Mutating an antibody against a GNAT family N-acetyltransferase

The target, a GNAT family N-acetyltransferase from Hyphomicrobiales: MIEANLLRTLEEKVAIEEAQFDDLPAIIAIDSDLTGIQKPETWYGYYAPVMTGAQRTFMVARHDGAVVGYVVGEVRAWEFGSPPCGWLFAIGVRKDVRLAGIGTLLFNALQERFRRLGVHTMRTMLHIDDHLLISFFRSHGMTAGPFIELEMGISSGPGDA

The starting antibody Fv, numbered sequentially along each chain: VH: EVQLQQSGAELVRPGSSVKISCKGSGYDFTTYAINWVKQRPGQGLEWIGQIFPGSGVINYNGKFKGKATLTADKSSSTAYMQLSSLTSEDSAVYFCASVFLEDDELKSFWGQGTSVTVSS VL: DIVLTQSPASLTVSLGQRATISCRASESLDYGSYTFLHWYQQKPGQPPKLLIYRGSKLASGIPARFSGSGSRTDFTLTINPVEADDVATYYCQQLKKRPLTFGGGTKLEIK

A model of the two together, with the target as the first chain:
Amino acid sequence: MIEANLLRTLEEKVAIEEAQFDDLPAIIAIDSDLTGIQKPETWYGYYAPVMTGAQRTFMVARHDGAVVGYVVGEVRAWEFGSPPCGWLFAIGVRKDVRLAGIGTLLFNALQERFRRLGVHTMRTMLHIDDHLLISFFRSHGMTAGPFIELEMGISSGPGDA
Amino acid sequence: EVQLQQSGAELVRPGSSVKISCKGSGYDFTTYAINWVKQRPGQGLEWIGQIFPGSGVINYNGKFKGKATLTADKSSSTAYMQLSSLTSEDSAVYFCASVFLEDDELKSFWGQGTSVTVSS
Amino acid sequence: DIVLTQSPASLTVSLGQRATISCRASESLDYGSYTFLHWYQQKPGQPPKLLIYRGSKLASGIPARFSGSGSRTDFTLTINPVEADDVATYYCQQLKKRPLTFGGGTKLEIK
């Protein structure tokens, strides 16, 4: 965990702001560097709802005018009987940035946004082998929730008719 | 049924201020932004700004910064726009509007409009 | 700011004919499969009403004789066949960047 003085110093250098359309190329570059996959359509889809509603939150961390990280979340309600909750479904920090705690600023900003929206539960989903990201979320107080993920393959079908 | 109900027409003097209301019903008022749009007689549509009542976020068209002030009251499901230092250029119909984007479907709801006439 | 330029400014057609309205954007409104351009109808004394969203998708309750097409900077609203109820002013609008902007409008009349 980052000490309060170090976080306060970081807040003087790094701004957490609403994502703008022109931030998307930098966000795509960060995600592609972190994952090895370019998926620009995904990022434009994350962005579009923020122009109209509060359900989707898309924020960036900015340092010296450059995007150095991002966070995306959404308020979801009544799926599987769940009352309104906040889903974090993307968070990333540029690998080459030497400012520790940017991920914490992004997480805290999303948590505060969900609080303002009247949401009392925040959730995420992780690959079971992503030990660093699991450790990050656990260090911020996240624990196993009441749901499990189940999957099955779906075959292609008997052929194109 | 989603409705945006605006306050009535205003006749005001130059240099004064006016406050227009927009009451939302039929949906969770905190979910979507309230946008404000100006239309002068015989002219097109001009976006003034938007307020997100749930988060408190406000975005202004720079042209209207200092002219318009947007607020919202979540408990009454009402958004407000105050126009200050009124001139004849502010005589227009003002709309509130909300745009919903759900499951990639976009829907749009508009108030009936509020006419503001600035007259000496 | 993204400027939307509509043409023509006014259009007169006979009932049953095709009306075509153009909107040109000062920068691309397409990114991947996502399109940030929308079309509105405004009848006299009424607020605008959404017709087409994301360039080509028909809004709920809008007749299929309205359609949208185009890509990048050039978009078209088509009304075919034109009916008497279609007398209105039509606006394109972008939701890509703040400030949100509208085209100057195209007034449709029936001769």

Every structure and binding outcome below was computed, not measured.

The first mutant carried heavy-chain p.Val99Tyr, in CDR-H3, where valine lay against the target's loop-adjacent Thr52. The mutation appeared beneficial to predicted binding and was kept. Tyrosine touched the same threonine, perhaps covering it more fully, although heavy-chain Phe52 lost its contact there.

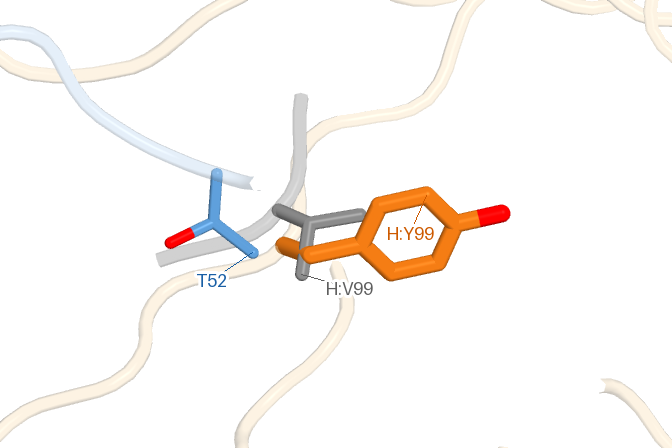
Heavy-chain p.Val99Tyr beside target Thr52, with the old side chain gray, the new one orange and the target blue. Only one of the repeated predictions is pictured each time, with dashes for its possible hydrogen bonds; the text goes by what most predictions agree on, which may be fewer bonds.

Heavy-chain p.Ile58Thr altered a CDR-H2 residue with no lasting target contact. By the model's reckoning, this mutant bound far more weakly than the best design so far. Threonine made no steady contact either, yet light-chain Phe36 lost target Tyr47, and light-chain Arg98 its hydrogen bond to target Val50. The effect was presumably indirect.

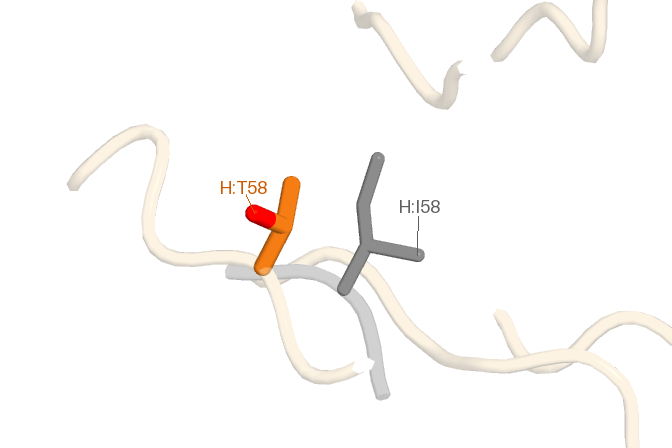
Heavy-chain p.Ile58Thr, with no target residue near enough to draw.

Next came light-chain p.Tyr31Phe, p.Ser33Lys, p.Lys96Val and p.Arg98Asn. On the target, Tyr31 had touched Phe21 and Tyr44, Ser33 had hydrogen-bonded to Glu41, Lys96 had met Phe21 and Tyr47, and Arg98 had held Val50 and Met51. The predicted outcome was a large loss. No reliable complex emerged, so blame could not be assigned.

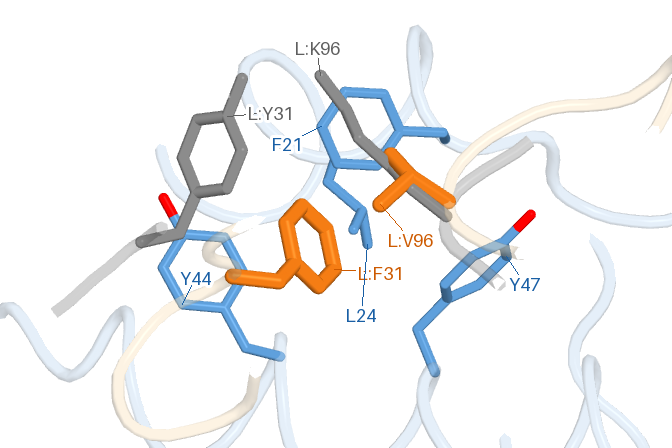
Light-chain p.Tyr31Phe and p.Lys96Val near target Phe21, Tyr44 and Tyr47.

Heavy-chain p.Tyr32Asp, p.Phe52Tyr and p.Leu101Val were combined with light-chain p.Arg98Gly. The old heavy-chain residues had respectively grazed target Thr52 and Gly53, rested on Gly53, and covered Ala48 and Pro49; Arg98 had held Val50 and Met51. The computed call was much worse. The antibody could not be placed confidently, possibly because shorter side chains removed too much contact.

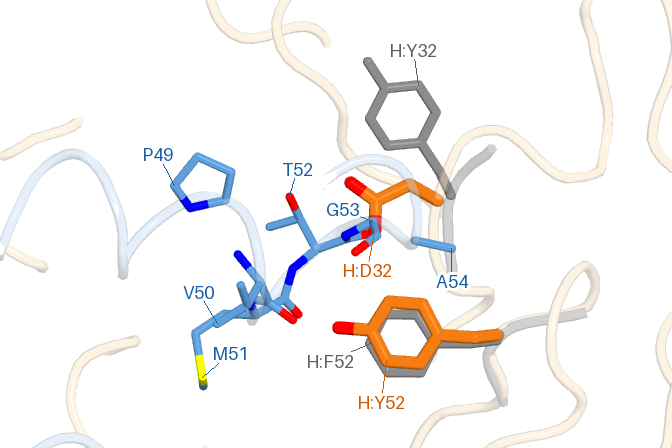
Heavy-chain p.Phe52Tyr and p.Tyr32Asp, overlaid on the earlier pose, near target Pro49 through Ala54.

Heavy-chain p.Leu101Ile came with light-chain p.Tyr34Phe and p.Lys96Tyr. Leu101 had covered target Ala48 and Pro49, Tyr34 had lain along the helix at Tyr44, Gly45 and Ala48, and Lys96 had met Phe21 and Tyr47. The set appeared severely detrimental to predicted binding. No trustworthy pose explained why, though the Lys96 replacement was the least conservative.

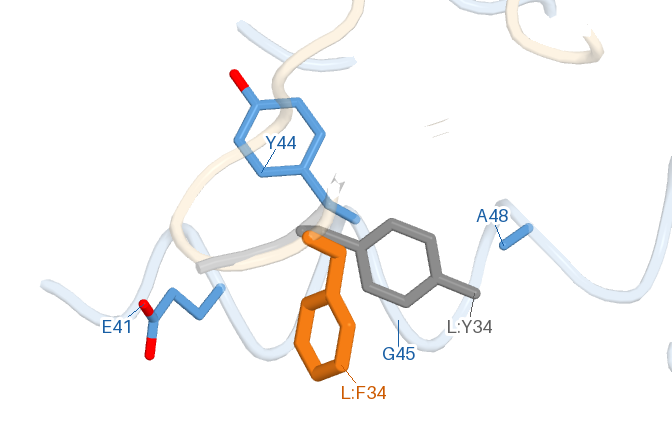
Light-chain p.Tyr34Phe, overlaid on the earlier pose, near target Tyr44, Gly45 and Ala48.

Another mutant joined heavy-chain p.Thr31Ser and p.Ser55Arg to light-chain p.Tyr34Trp. Thr31 had contacted target Ala54 and Gln55, Ser55 had skimmed Arg113, Arg116 and Leu117, and Tyr34 had lined the Tyr44 helix. The model reckoned this a stronger binder, and it became the best design so far. Ser31 and Trp34 kept their predecessors' partners. Arg55 formed a salt bridge with target Glu18 and a hydrogen bond to the Gly53 backbone, despite approaching the like-charged Arg113. Those bonds or the broader tryptophan ring may have helped.

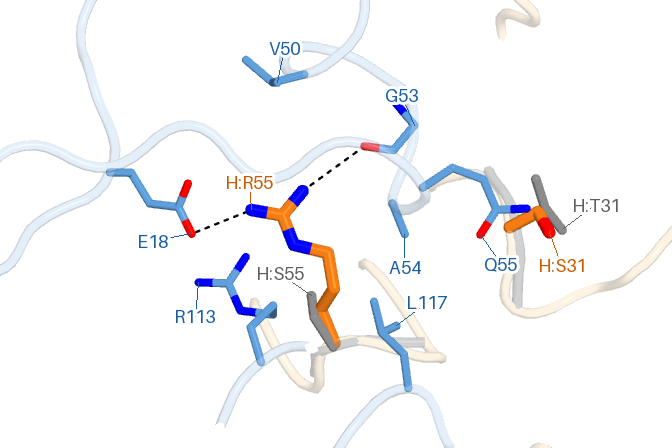
Heavy-chain p.Ser55Arg and p.Thr31Ser near target Glu18, Gly53, Ala54, Gln55 and Arg113.

Heavy-chain p.Ser31Tyr and p.Gly54Leu were tried with light-chain p.Arg98Val. Ser31 had contacted target Ala54 and Gln55, Gly54 had brushed Arg116 and Leu117, and Arg98 had leaned on Met51. The modelled result was a steep loss. No convincing complex formed; leucine might have crowded a turn suited to glycine.

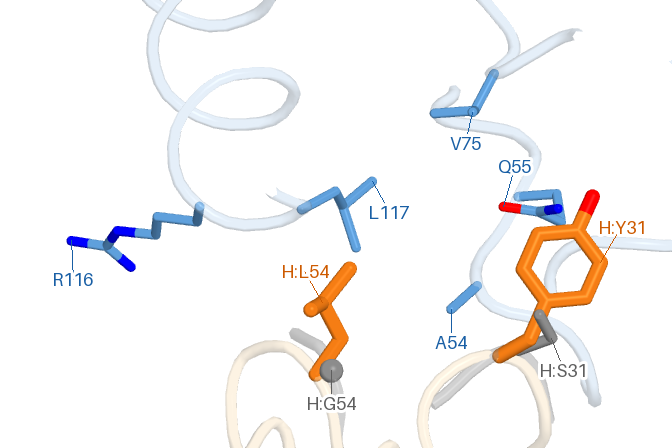
Heavy-chain p.Ser31Tyr and p.Gly54Leu, overlaid on the earlier pose, near target Ala54, Gln55, Arg116 and Leu117.

Heavy-chain p.Ala33Asp, p.Arg55Asp and p.Asp104Lys accompanied light-chain p.Tyr31Gln. Ala33 had shared a backbone hydrogen bond with target Thr52, Arg55 had paired with Glu18, Asp104 had lacked steady contacts, and Tyr31 had touched Phe21 and Tyr44. The prediction was far worse. Asp55 paired with target Arg113 and Gln31 hydrogen-bonded to Tyr44, but the pose shifted, Asp33 lost Thr52, and heavy-chain Gln50 lost Met51. A charge at position 33 may have disturbed the close backbone fit.

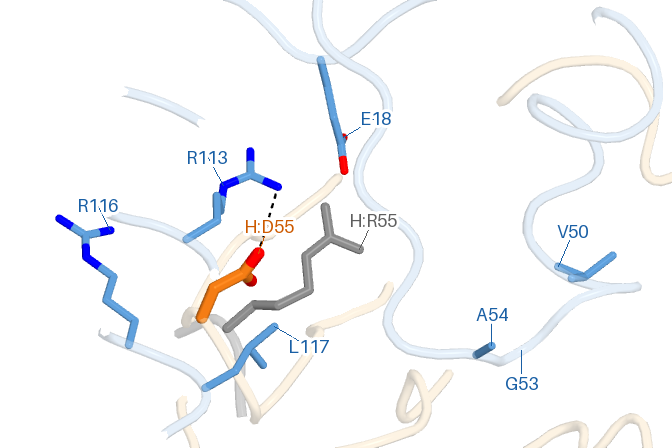
Heavy-chain p.Arg55Asp near target Glu18, Arg113 and Arg116.

Light-chain p.Phe36Lys, p.Lys96Phe and p.Arg98Leu followed. Phe36 had sat against target Phe21, Tyr47 and Ala48, Lys96 against Phe21 and Tyr47, and Arg98 against Met51. Together they appeared highly detrimental to predicted binding. No dependable pose was found, though lysine seemed ill suited to the nonpolar surroundings of position 36.

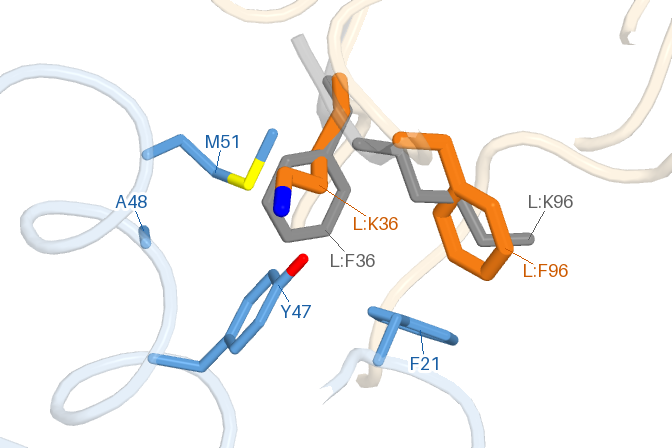
Light-chain p.Phe36Lys and p.Lys96Phe, overlaid on the earlier pose, near target Phe21, Tyr47 and Ala48.

Light-chain p.Leu95Met changed a CDR-L3 residue that only grazed target Met51 and Thr52. The model judged this mutant about as good a binder as the best design so far, which stayed in place. Methionine settled against Thr52, apparently adding too little to matter.

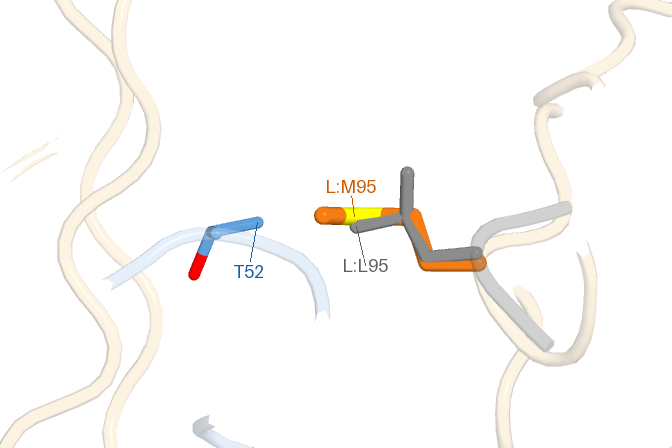
Light-chain p.Leu95Met beside target Thr52.

Light-chain p.Leu95Met returned with heavy-chain p.Phe52Asp, p.Arg55Asp and p.Leu101Tyr. Leu95 had grazed target Met51 and Thr52, Phe52 had covered Thr52 through Ala54, Arg55 had paired with Glu18 while close to Arg113, and Leu101 had covered Ala48 and Pro49. The predicted outcome was a gain, and all four were carried forward.

Both aspartates formed salt bridges with target Arg113, and Asp55 also reached Arg116. Tyr101 added target Thr52 and, through its own backbone, a hydrogen bond to Gln55. Met95 touched Met51 and Thr52, and light-chain Arg98 took over Glu18, while heavy-chain Ser31 lost its hold. Better charge matching was a plausible reason, although Asp55 had also appeared in a losing combination.

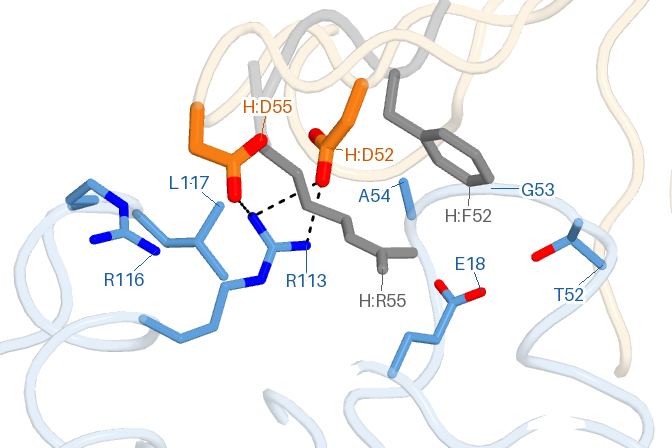
Heavy-chain p.Arg55Asp and p.Phe52Asp near target Glu18, Ala54, Arg113 and Arg116.

Heavy-chain p.Asp52Ser was combined with light-chain p.Tyr31Gln and p.Lys97Trp. Asp52 had paired with target Arg113, Tyr31 had touched Phe21 and Tyr44, and Lys97 had touched Phe21 and paired with Asp22. The computed call was worse. Ser52 made only glancing contacts, Gln31 kept its partners, and Trp97 moved to target Gln20 and Met51. The lost salt bridges were the likely cost.

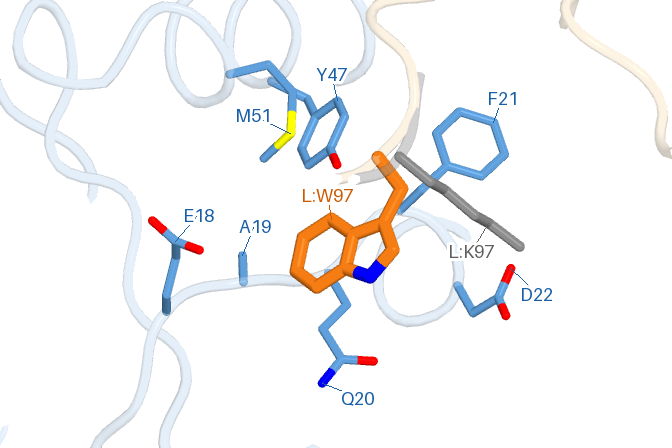
Light-chain p.Lys97Trp near target Gln20, Phe21, Asp22 and Met51.

Heavy-chain p.Tyr99Arg came with light-chain p.Tyr31Ser, p.Ser33Pro and p.Phe36Leu. Tyr99 had rested on target Thr52, the light-chain rings had flanked Phe21, and Ser33 had hydrogen-bonded to Glu41. These appeared strongly detrimental to predicted binding. Arg99 scarcely reached Thr52, Ser31 lost Tyr44, Pro33 lost the hydrogen bonds, and Leu36 retained only Phe21. The heavy-chain salt bridges to target Arg113 also vanished, suggesting widespread loosening that new hydrogen bonds did not offset.

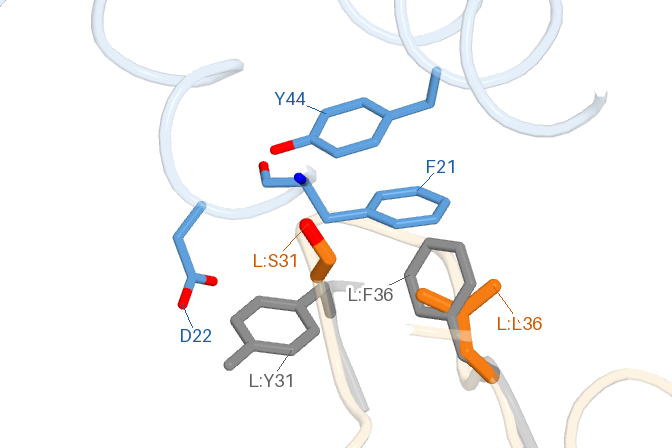
Light-chain p.Tyr31Ser and p.Phe36Leu near target Phe21, Asp22 and Tyr44, with the old binder overlaid on the new pose.

Heavy-chain p.Tyr101Phe was tested with light-chain p.Ser33Arg and p.Phe36Leu. Tyr101 had contacted target Ala48, Pro49, Thr52 and Gln55, Ser33 had bonded to Glu41, and Phe36 had met Phe21, Tyr47 and Ala48. By the model's reckoning, this was a much weaker binder. Phe101 kept only Ala48 and Pro49, Arg33 kept the backbone bond to Glu41 without forming a salt bridge, and Leu36 merely brushed Ala48. Leucine probably could not fill the ring's space.

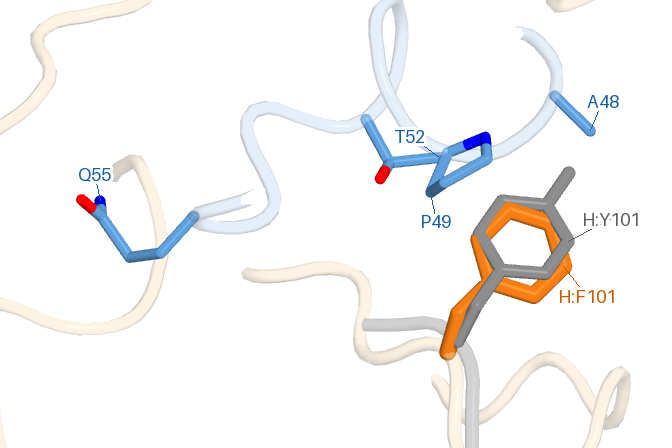
Heavy-chain p.Tyr101Phe near target Ala48, Pro49, Thr52 and Gln55.

Light-chain p.Arg98Ile replaced an arginine that paired with target Glu18, hydrogen-bonded to the Val50 backbone and leaned on Met51. Against the best design so far, the predicted outcome was a loss. Isoleucine kept only Met51, and neighboring contacts rearranged. This single mutation suggested that arginine's polar tip mattered, as it may have in the earlier combinations that removed it.

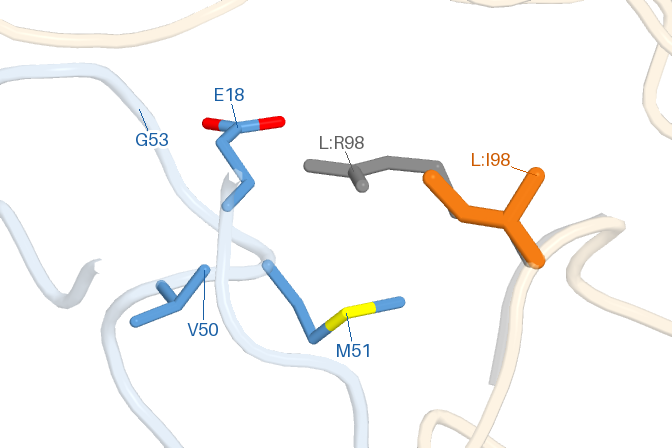
Light-chain p.Arg98Ile near target Glu18, Val50 and Met51.

Heavy-chain p.Ser31His and p.Tyr101Phe were joined by light-chain p.Trp34Tyr. Ser31 had skimmed target Ala54 and Gln55, Tyr101 had spanned Ala48, Pro49, Thr52 and Gln55, and Trp34 had lined the Tyr44 helix. The model's call was worse. His31 gained a backbone bond to Gln55 and touched Val75, Phe101 lost its Gln55 bond, and Tyr34 kept the same partners. The contacts did not clearly explain the decline.

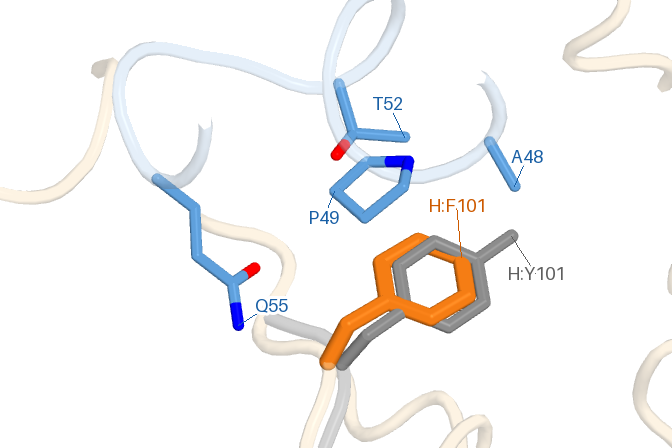
Heavy-chain p.Tyr101Phe beside target Ala48, Pro49, Thr52 and Gln55.

Heavy-chain p.Asp52Phe and p.Tyr101Leu, with light-chain p.Trp34Tyr, restored starting residues. Asp52 had paired with target Arg113, Tyr101 had reached from Ala48 to Gln55, and Trp34 had lined the Tyr44 helix. The reversions appeared very detrimental to predicted binding. Tyr34 kept its partners, but Phe52 lost the salt bridge, Leu101 lost Gln55, and light-chain Met95 lost Met51 and Thr52. Renewed hydrogen bonds from heavy-chain Ser31 and Ala33 apparently did not compensate.

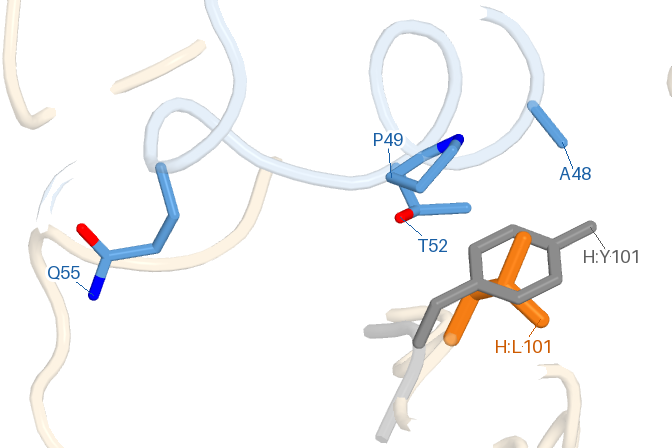
Heavy-chain p.Tyr101Leu near target Ala48, Pro49, Thr52 and Gln55.

The best design overall carried heavy-chain p.Thr31Ser, p.Phe52Asp, p.Ser55Asp, p.Val99Tyr and p.Leu101Tyr, with light-chain p.Tyr34Trp and p.Leu95Met. It was predicted to bind far better than the start, through a confidently modelled interface.

Its sequence: VH: EVQLQQSGAELVRPGSSVKISCKGSGYDFTSYAINWVKQRPGQGLEWIGQIDPGDGVINYNGKFKGKATLTADKSSSTAYMQLSSLTSEDSAVYFCASYFYEDDELKSFWGQGTSVTVSS VL: DIVLTQSPASLTVSLGQRATISCRASESLDYGSWTFLHWYQQKPGQPPKLLIYRGSKLASGIPARFSGSGSRTDFTLTINPVEADDVATYYCQQMKKRPLTFGGGTKLEIK

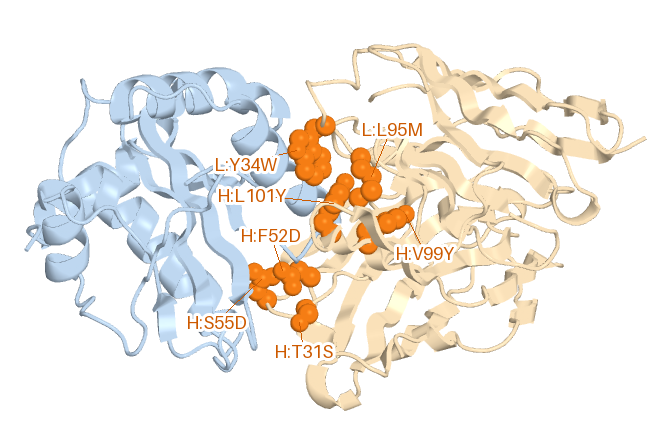
The final complex, with the target pale blue, the binder pale orange and side chains differing from the start as orange spheres.

The predictions favored aromatic cover for the target's Phe21 and its helix from Tyr44 to Thr52: light-chain Tyr31, Trp34 and Phe36, and heavy-chain Tyr99 and Tyr101. Around that surface they favored complementary charges, with heavy-chain Asp52 and Asp55 facing target Arg113 and Arg116, light-chain Lys97 facing Asp22, and light-chain Arg98 facing Glu18. Light-chain Ser33 and Lys96 supplied hydrogen bonds to target Glu41 and Tyr47, and heavy-chain Gln50 to Met51.

They disfavored shrinking those rings, removing those charges, replacing light-chain Ser33 or Lys96, and putting threonine at heavy-chain position 58 despite its lack of contacts. Only the preferences for heavy-chain Tyr99 and Ile58 and light-chain Arg98 rested on single mutations; the rest were inferred from combinations.